User: The target is an alpha/beta hydrolase from Streptomyces scabiei, and the binder is a 66-residue minibinder.
Target sequence: MITPALLAALREAVQPDPLGQPLPAAQTLYPGVRSYCDIEFAAEEGYRPLLLDVHRPAPPGRAGLLVFVHGGGWMRGSRRRHSLPVAEITASGFAVACLDYRLSGEAVFPAQLADVHAGLRWLAARGEDPELDLDMAGVVLWGESAGAHLAALAGL
Starting binder sequence: MEELLEFLADLLPFLSPDYTVSVERRDDGRIIIRVRRKDDDEDDEREIHIYPDEDGNLQVIVFLRL

Here is the predicted structure of the unmutated complex.
Amino acid sequence: MITPALLAALREAVQPDPLGQPLPAAQTLYPGVRSYCDIEFAAEEGYRPLLLDVHRPAPPGRAGLLVFVHGGGWMRGSRRRHSLPVAEITASGFAVACLDYRLSGEAVFPAQLADVHAGLRWLAARGEDPELDLDMAGVVLWGESAGAHLAALAGL
Amino acid sequence: MEELLEFLADLLPFLSPDYTVSVERRDDGRIIIRVRRKDDDEDDEREIHIYPDEDGNLQVIVFLRL
């Protein structure tokens, strides 16, 4: 069961030191979009790296941030499993960050929630880097199906 | 409907006297849950917007202050 105390502890968990890594080279995966893919945001001993992708408007300028938490029934999915209209979102001035979390076959709940918090902490620490230039003053968290459950819990 | 029930079960710890919880059902079917710790500033209220789809799955949008 998730308690307020557990949520607070998850929010305050110390991040692994992938915060010092240089960003990957930018890619063009969508028209008008500059993507930074395969960013490691968690590197716990004994776990596979957890990755996130950031898709931002290609033109320079501060972009708002939408964070997407994928679905898949807890047992499937990844940061790449989505039908998001990325080009349209970025044309509206928003970047989209899509993040991984451990699946139910890999770890028991609440590991998934801890992973979402780790991704948010990475973005809070690095989102204003010059290459990303994200507006971290207000972040929109969007979740679908299993990811909707995680997004709601993370926002509490 | 099962996803909503699972989420509501996770809200049980917030039904304590330390929290104010309200639920609003919008005309478009959206459900808004607002959660605030009673000793906090009103600006620290969390809003969870829930969009049940026709298959019973959920889309959730939350506005975070980081």

Advisor: All structures and binding changes discussed here are a computer model's predictions; none has been observed in an experiment.

User: The first design combines F14E in helix 1, R46T in strand 3 and V60A in strand 4 of the binder. Relative to the parent sequence, is it predicted to be a tighter or a looser binder of the target?

Advisor: Tighter, by prediction. In the parent, F14 packs against the target's P4, L7 and L156; E14 gives those up and touches M1. R46 bonds to the backbone of G155 but sits near the target's R11, so T46 may help by removing a clash of positive charges. A60 keeps V60's backbone hydrogen bond to G143 and its contact with A148, with less bulk. The three changes were not separated, so none earns the credit alone. All three carry forward.

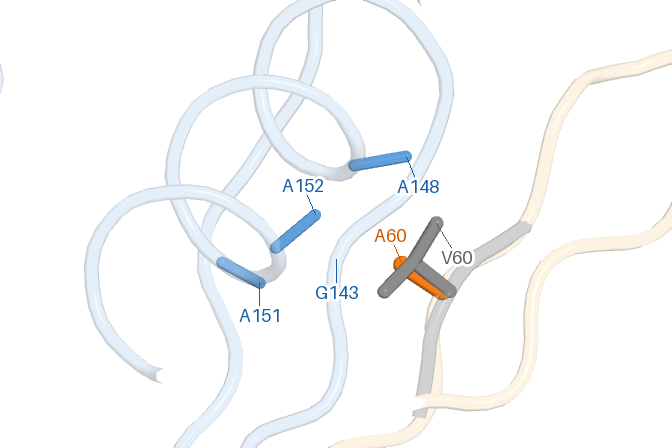
V60A with the target's G143, A148, A151 and A152; the old side chain is gray, the new one orange and the target's residues blue. The close-ups each come from a single predicted structure, whose polar contacts are dashed; a bond that most other predictions lack is treated as absent in the text.

User: Next is E3I, near the start of helix 1. Will the target be bound less tightly after this mutation?

Advisor: No, about equally tightly, according to the model. In the current parent, E3 makes no steady contact with the target, and I3 only grazes H149. Swapping a charge for a greasy side chain probably matters little where so little of it meets the target. The parent sequence stays as it was.

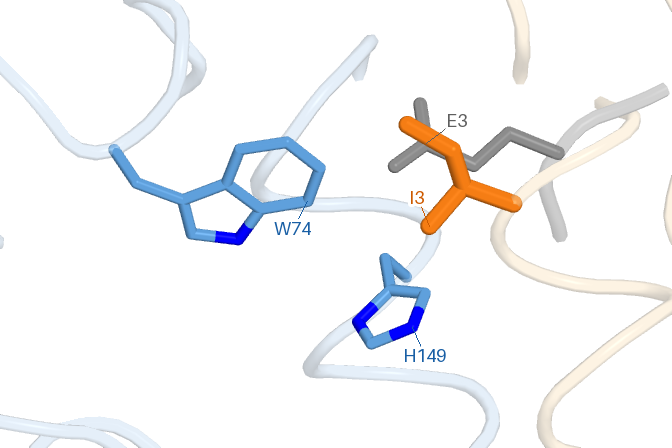
E3I with the target's W74 and H149.

User: L11Q, in the middle of helix 1: is it expected to increase the binder's affinity for the target?

Advisor: No; no real change is expected. L11 packs on the target's I2 and L156, and Q11 keeps only L156. Around it, L4 gains A152 and L8 gains L156, while F7 loses I2 and L64 loses L120. L15 trades P4 for M1. These small gains and losses may roughly cancel. L11 stays in the parent.

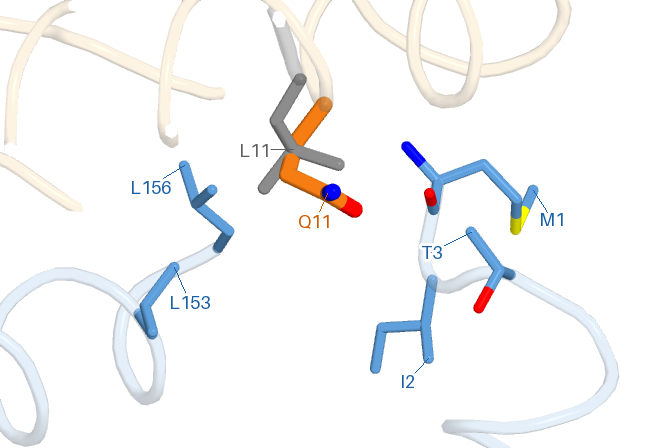
L11Q with the target's M1, I2, T3, L153 and L156.

User: Quick question: do F7W and L8S in helix 1, together with L64Q in strand 4, make the binder bind the target better?

Advisor: No, it is predicted to bind far worse, and the model finds no placement it trusts. In the parent, F7 packs on I2 and L153, L8 grazes L153 and L156, and L64 packs on L120, V139 and L141. Two of the changes put polar side chains where greasy ones face greasy target residues, a likely part of the problem, though the trio can't be untangled. The parent is kept.

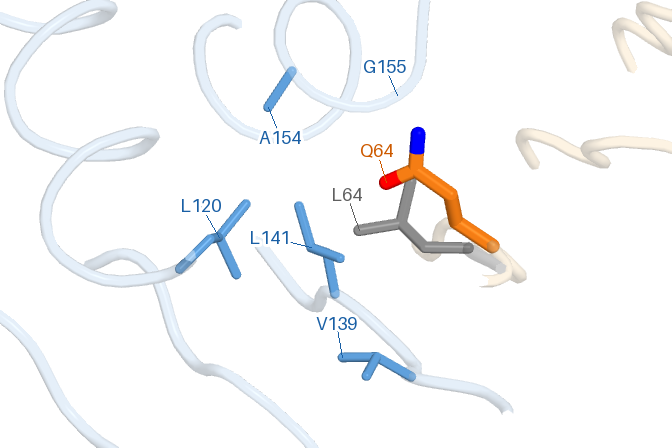
L64Q with the target's L120, V139, L141, A154 and G155.

User: Now L4Q and L8M in helix 1 with V62I in strand 4. Relative to the parent sequence, is this design predicted to be tighter or looser?

Advisor: Looser, by a large predicted margin, again without a reliable placement. L4 packs on the target's H149, and V62 packs on L141 and A151 while its backbone hydrogen-bonds to L141. L8M and V62I keep those positions greasy, so polar Q4 is the more obvious suspect, but this design can't prove it. None of the three is carried forward.

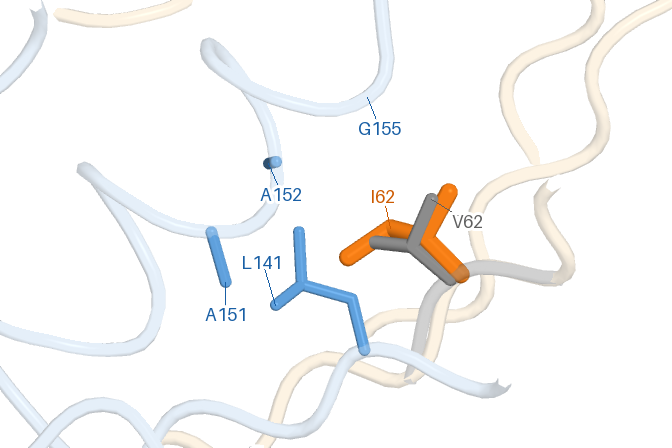
V62I with the target's L141, A151, A152 and G155.

User: Will the target be bound less tightly after L15M in helix 1 plus V62P and F63V in strand 4?

Advisor: Yes, much less tightly in the model, which can't settle on a pose. V62 sits in a strand that pairs with the target through backbone hydrogen bonds. Proline lacks the backbone N–H and tends to disrupt strands, so P62 is a plausible culprit. L15, which packs on P4 and L156, and F63, which packs on V140, changed too, so their share is unknown. The parent stands.

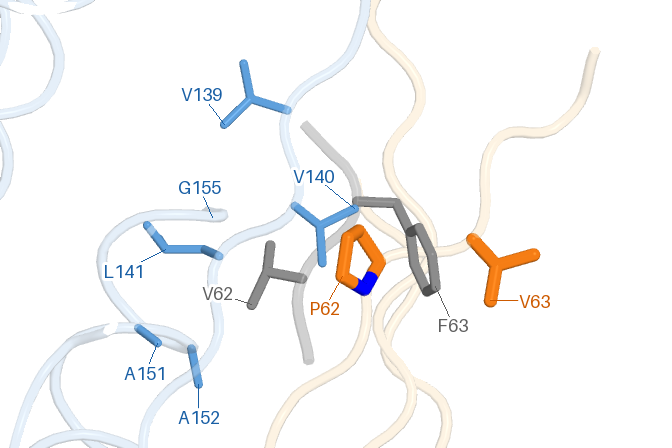
V62P and F63V, with the variant laid onto the earlier design's pose, and the target's V139, V140, L141, A151, A152 and G155.

User: V35I in strand 2 and V62L in strand 4: are they expected to increase the affinity of the binder for the target?

Advisor: No; a decrease is expected. I35 grazes L156 just as V35 does. L62 keeps the backbone bond to L141 and even adds contact with G155, but helix 1 loses ground: L11 leaves I2, and L15 leaves P4 and L156. The extra bulk may be pushing the helix out of place, though which mutation does so isn't shown. Both valines remain.

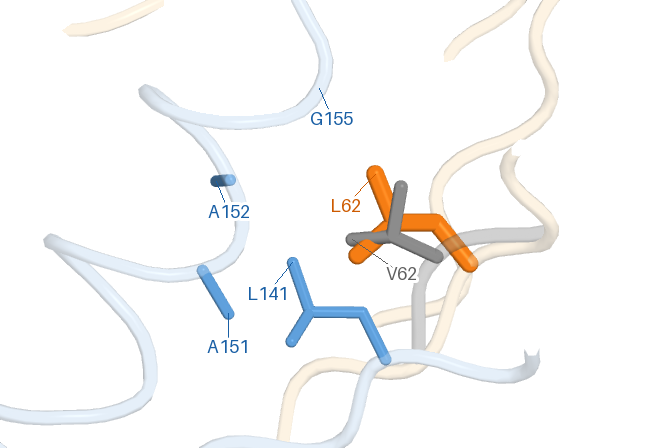
V62L with the target's L141, A151, A152 and G155.

User: Quick question: does Q59H, in strand 4, make the binder bind the target better?

Advisor: No, predicted binding stays about the same. Q59 hydrogen-bonds to the target's W142 and E144 and packs on E144. H59 keeps the W142 bond and the packing but drops the bond to E144. Both side chains are polar, and the retained W142 bond may be enough to hold affinity level. Q59 stays for now.

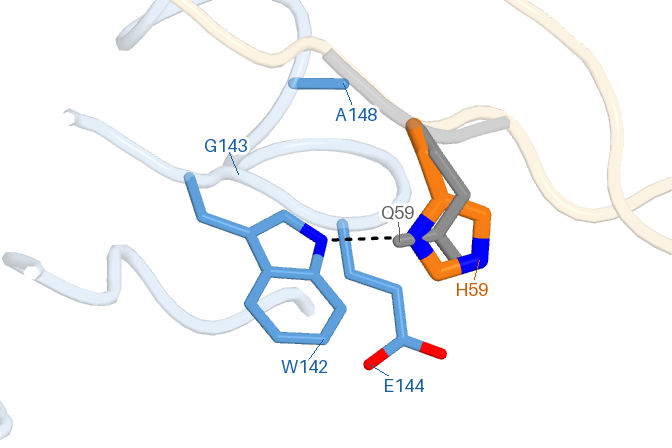
Q59H with the target's W142, G143, E144 and A148.

User: L11I in helix 1 with V21I in strand 1: relative to the parent sequence, tighter or looser?

Advisor: Tighter, by prediction. L11 touches I2 and L156; I11 gives up L156 but packs on I2, T3, P4 and L7, and nearby L4 gains A152. Isoleucine is as greasy as leucine but shaped differently, which may suit this patch. Position 21 has no steady target contact before or after, so any contribution from V21I would be indirect and can't be ruled out. Both mutations join the parent.

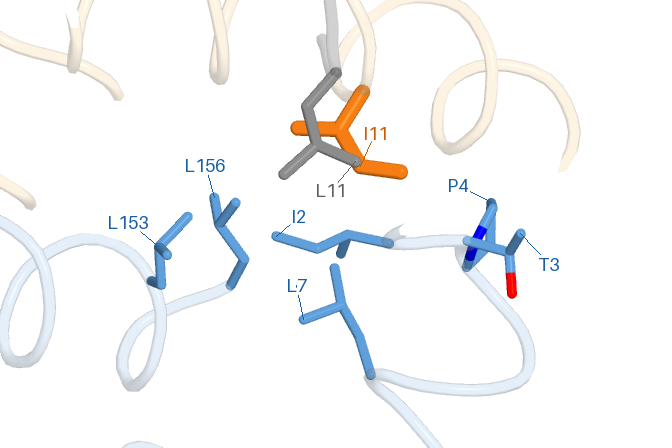
L11I with the target's I2, T3, P4, L7, L153 and L156.

User: Will the target be bound less tightly after L64M, near the end of strand 4?

Advisor: No, more tightly, the model predicts, and this mutation was made alone. M64 keeps the backbone hydrogen bond to V139 and the packing on L141. Its side chain adds G155 but leaves L120 and V139, while L66 moves onto L120 and A124. A flexible, still greasy methionine may let both residues share the surface. M64 is carried forward.

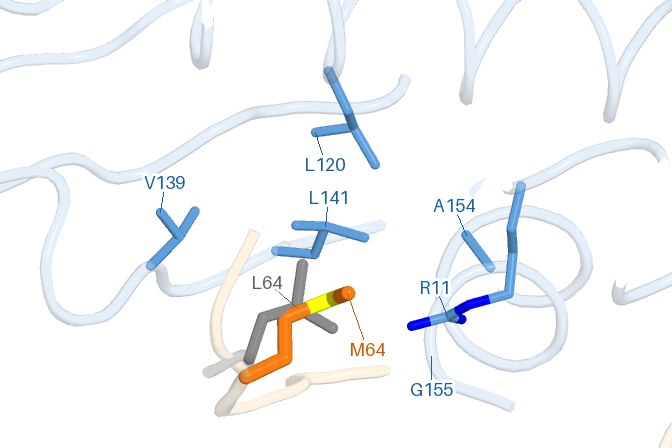
L64M with the target's R11, L120, V139, L141, A154 and G155.

User: Is the helix 1 trio L8R, L12A and L15Y expected to increase the binder's affinity?

Advisor: No; a large decrease is expected, with no dependable pose. L8 and L12 both graze the target's L156, and L15 packs on P4 and L156. The trio brings a charge, a much smaller side chain and a bulky aromatic ring to a greasy contact area, a poor match on the face of it. Which does the most harm is not resolved. The leucines stay.

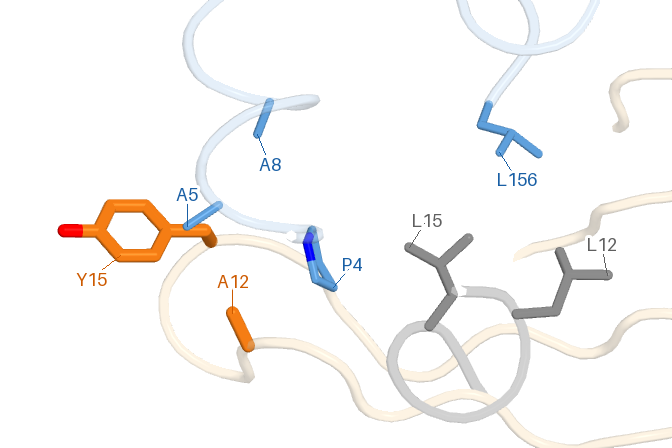
L15Y and L12A, with the variant laid onto the earlier design's pose, and the target's P4, A5, A8 and L156.

User: Quick question: do L4V in helix 1 and T46V in strand 3 make the binder bind the target better?

Advisor: No, it is predicted to bind far worse. V4 still packs on H149 but no longer reaches A152, and I11 loses P4 and L7. V46 touches G155 just as T46 does. The contacts therefore point towards the shorter side chain at position 4, although the pair was not split. The parent keeps L4 and T46.

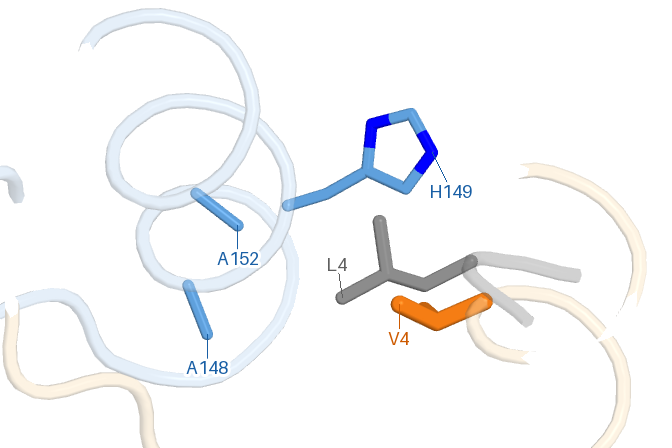
L4V with the target's A148, H149 and A152.

User: E6A in helix 1, T20D in strand 1 and P52L in strand 3: relative to the parent sequence, tighter or looser?

Advisor: Looser, by a wide predicted margin, and the pose is lost. Yet E6, T20 and P52 make no steady contact with the target in the parent. The contacts don't explain this result; an effect on the binder's own fold is possible but not shown. All three original residues remain.

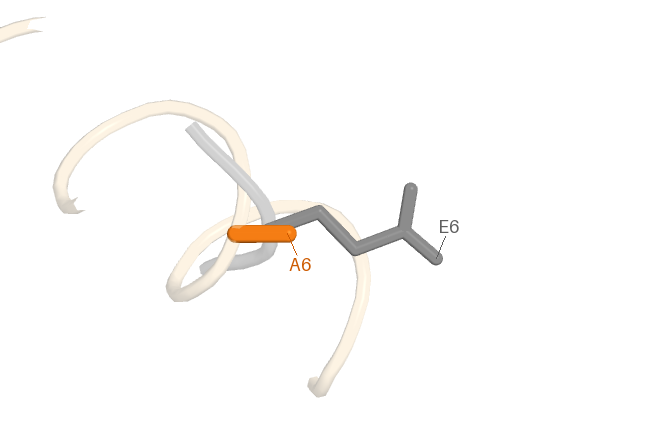
E6A, with the variant laid onto the earlier design's pose; no target residue is close enough to be drawn.

User: Will the target be bound less tightly after I61T in strand 4?

Advisor: No, about equally tightly in the model. I61 packs on the target's W142, and T61 does the same. Threonine is smaller and more polar, but it apparently keeps enough of that contact. I61 stays in the parent.

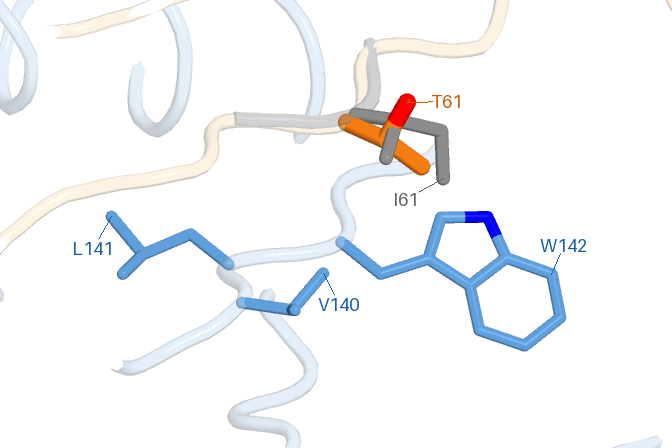
I61T with the target's V140, L141 and W142.

User: Is F7I in helix 1, with N57I and Q59N in strand 4, expected to increase the affinity of the binder for the target?

Advisor: Yes, an increase is expected. I7 touches I2, H149 and L153 only lightly, where F7 packed on I2 and L153. N57 had no steady contact, whereas I57 packs on E144. N59 keeps the hydrogen bond to W142 but loses both contacts with E144, and L12 now packs on L156. The new contact from I57 may help, but the three came together. All three are carried forward.

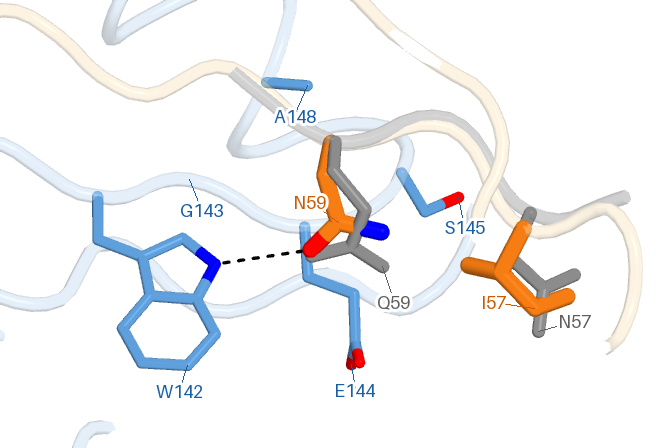
Q59N and N57I with the target's W142, G143, E144, S145 and A148.

User: Quick question: do V35H in strand 2 and E45Q in the loop before strand 3 make the binder bind the target better?

Advisor: No, it is predicted to bind worse. On paper H35 gains: it hydrogen-bonds to the backbone of G155 and packs on L156, which V35 only grazes. Q45, like E45, has no steady contact. The one visible loss is L12's packing on L156, so the contacts don't fully account for the drop. V35 and E45 stay.

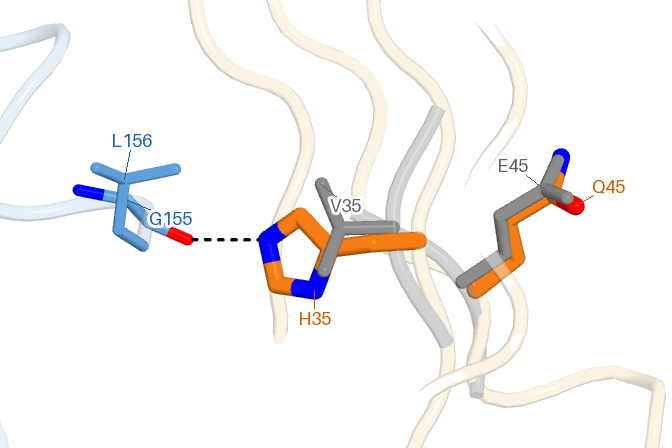
V35H and E45Q with the target's G155 and L156.

User: And L4W alone, in helix 1: relative to the parent sequence, tighter or looser?

Advisor: Looser, and by a large predicted margin. W4 packs on A148 and H149 but loses A152. Elsewhere L12 leaves L156, L58 leaves A148, and I57 trades E144 for S145, while N59 gains packing on E144. Tryptophan is probably too bulky here, disturbing its neighbours. L4 remains.

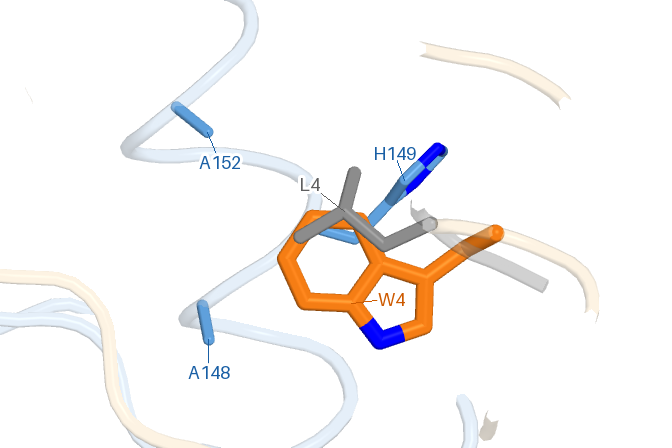
L4W with the target's A148, H149 and A152.

User: Which sequence comes out best overall?

Advisor: The parent as it stood after F7I, N57I and Q59N. It also carries F14E, R46T, V60A, L11I, V21I and L64M, and is predicted to bind far more tightly than the starting design.
Final binder sequence: MEELLEILADILPELSPDYTISVERRDDGRIIIRVRRKDDDEDDETEIHIYPDEDGILNAIVFMRL

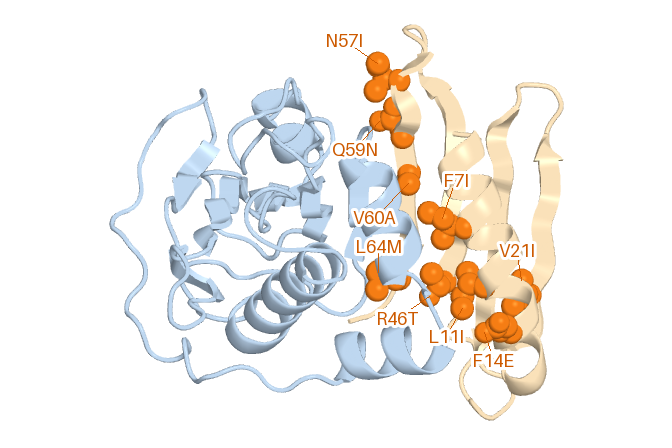
The whole final complex, with the target pale blue, the binder pale orange and the side chains that differ from the start shown as orange spheres.

User: So what does this target want from a binder?

Advisor: The predictions favor two elements working together. The first is strand 4, where the backbones of L58, A60, V62 and M64 hydrogen-bond to the target's S145, G143, L141 and V139. Small alanine at 60 came with a predicted gain, though in a trio. Valine looks best at 62: isoleucine, leucine and proline all appeared in weaker designs, always with other changes. At 64, methionine beats leucine on its own. Position 59 wants a polar side chain that can hydrogen-bond to W142, and 61 accepts isoleucine or threonine.

The second is helix 1, which needs greasy side chains against P4, L7, H149, A152 and L156. Position 4 favors leucine: tryptophan alone is predicted to be far worse, and valine and glutamine fared badly in combinations. Isoleucine suits 11, while 8, 12 and 15 are best left as leucine on present evidence.

Avoid adding bulk at position 4, proline in the pairing strand, and polar or charged residues in the helix's greasy face, with the caution that the last two were only seen in combinations. Be wary, too, of changing several residues away from the interface at once: E6A, T20D and P52L together were predicted to be very costly for reasons the contacts don't reveal.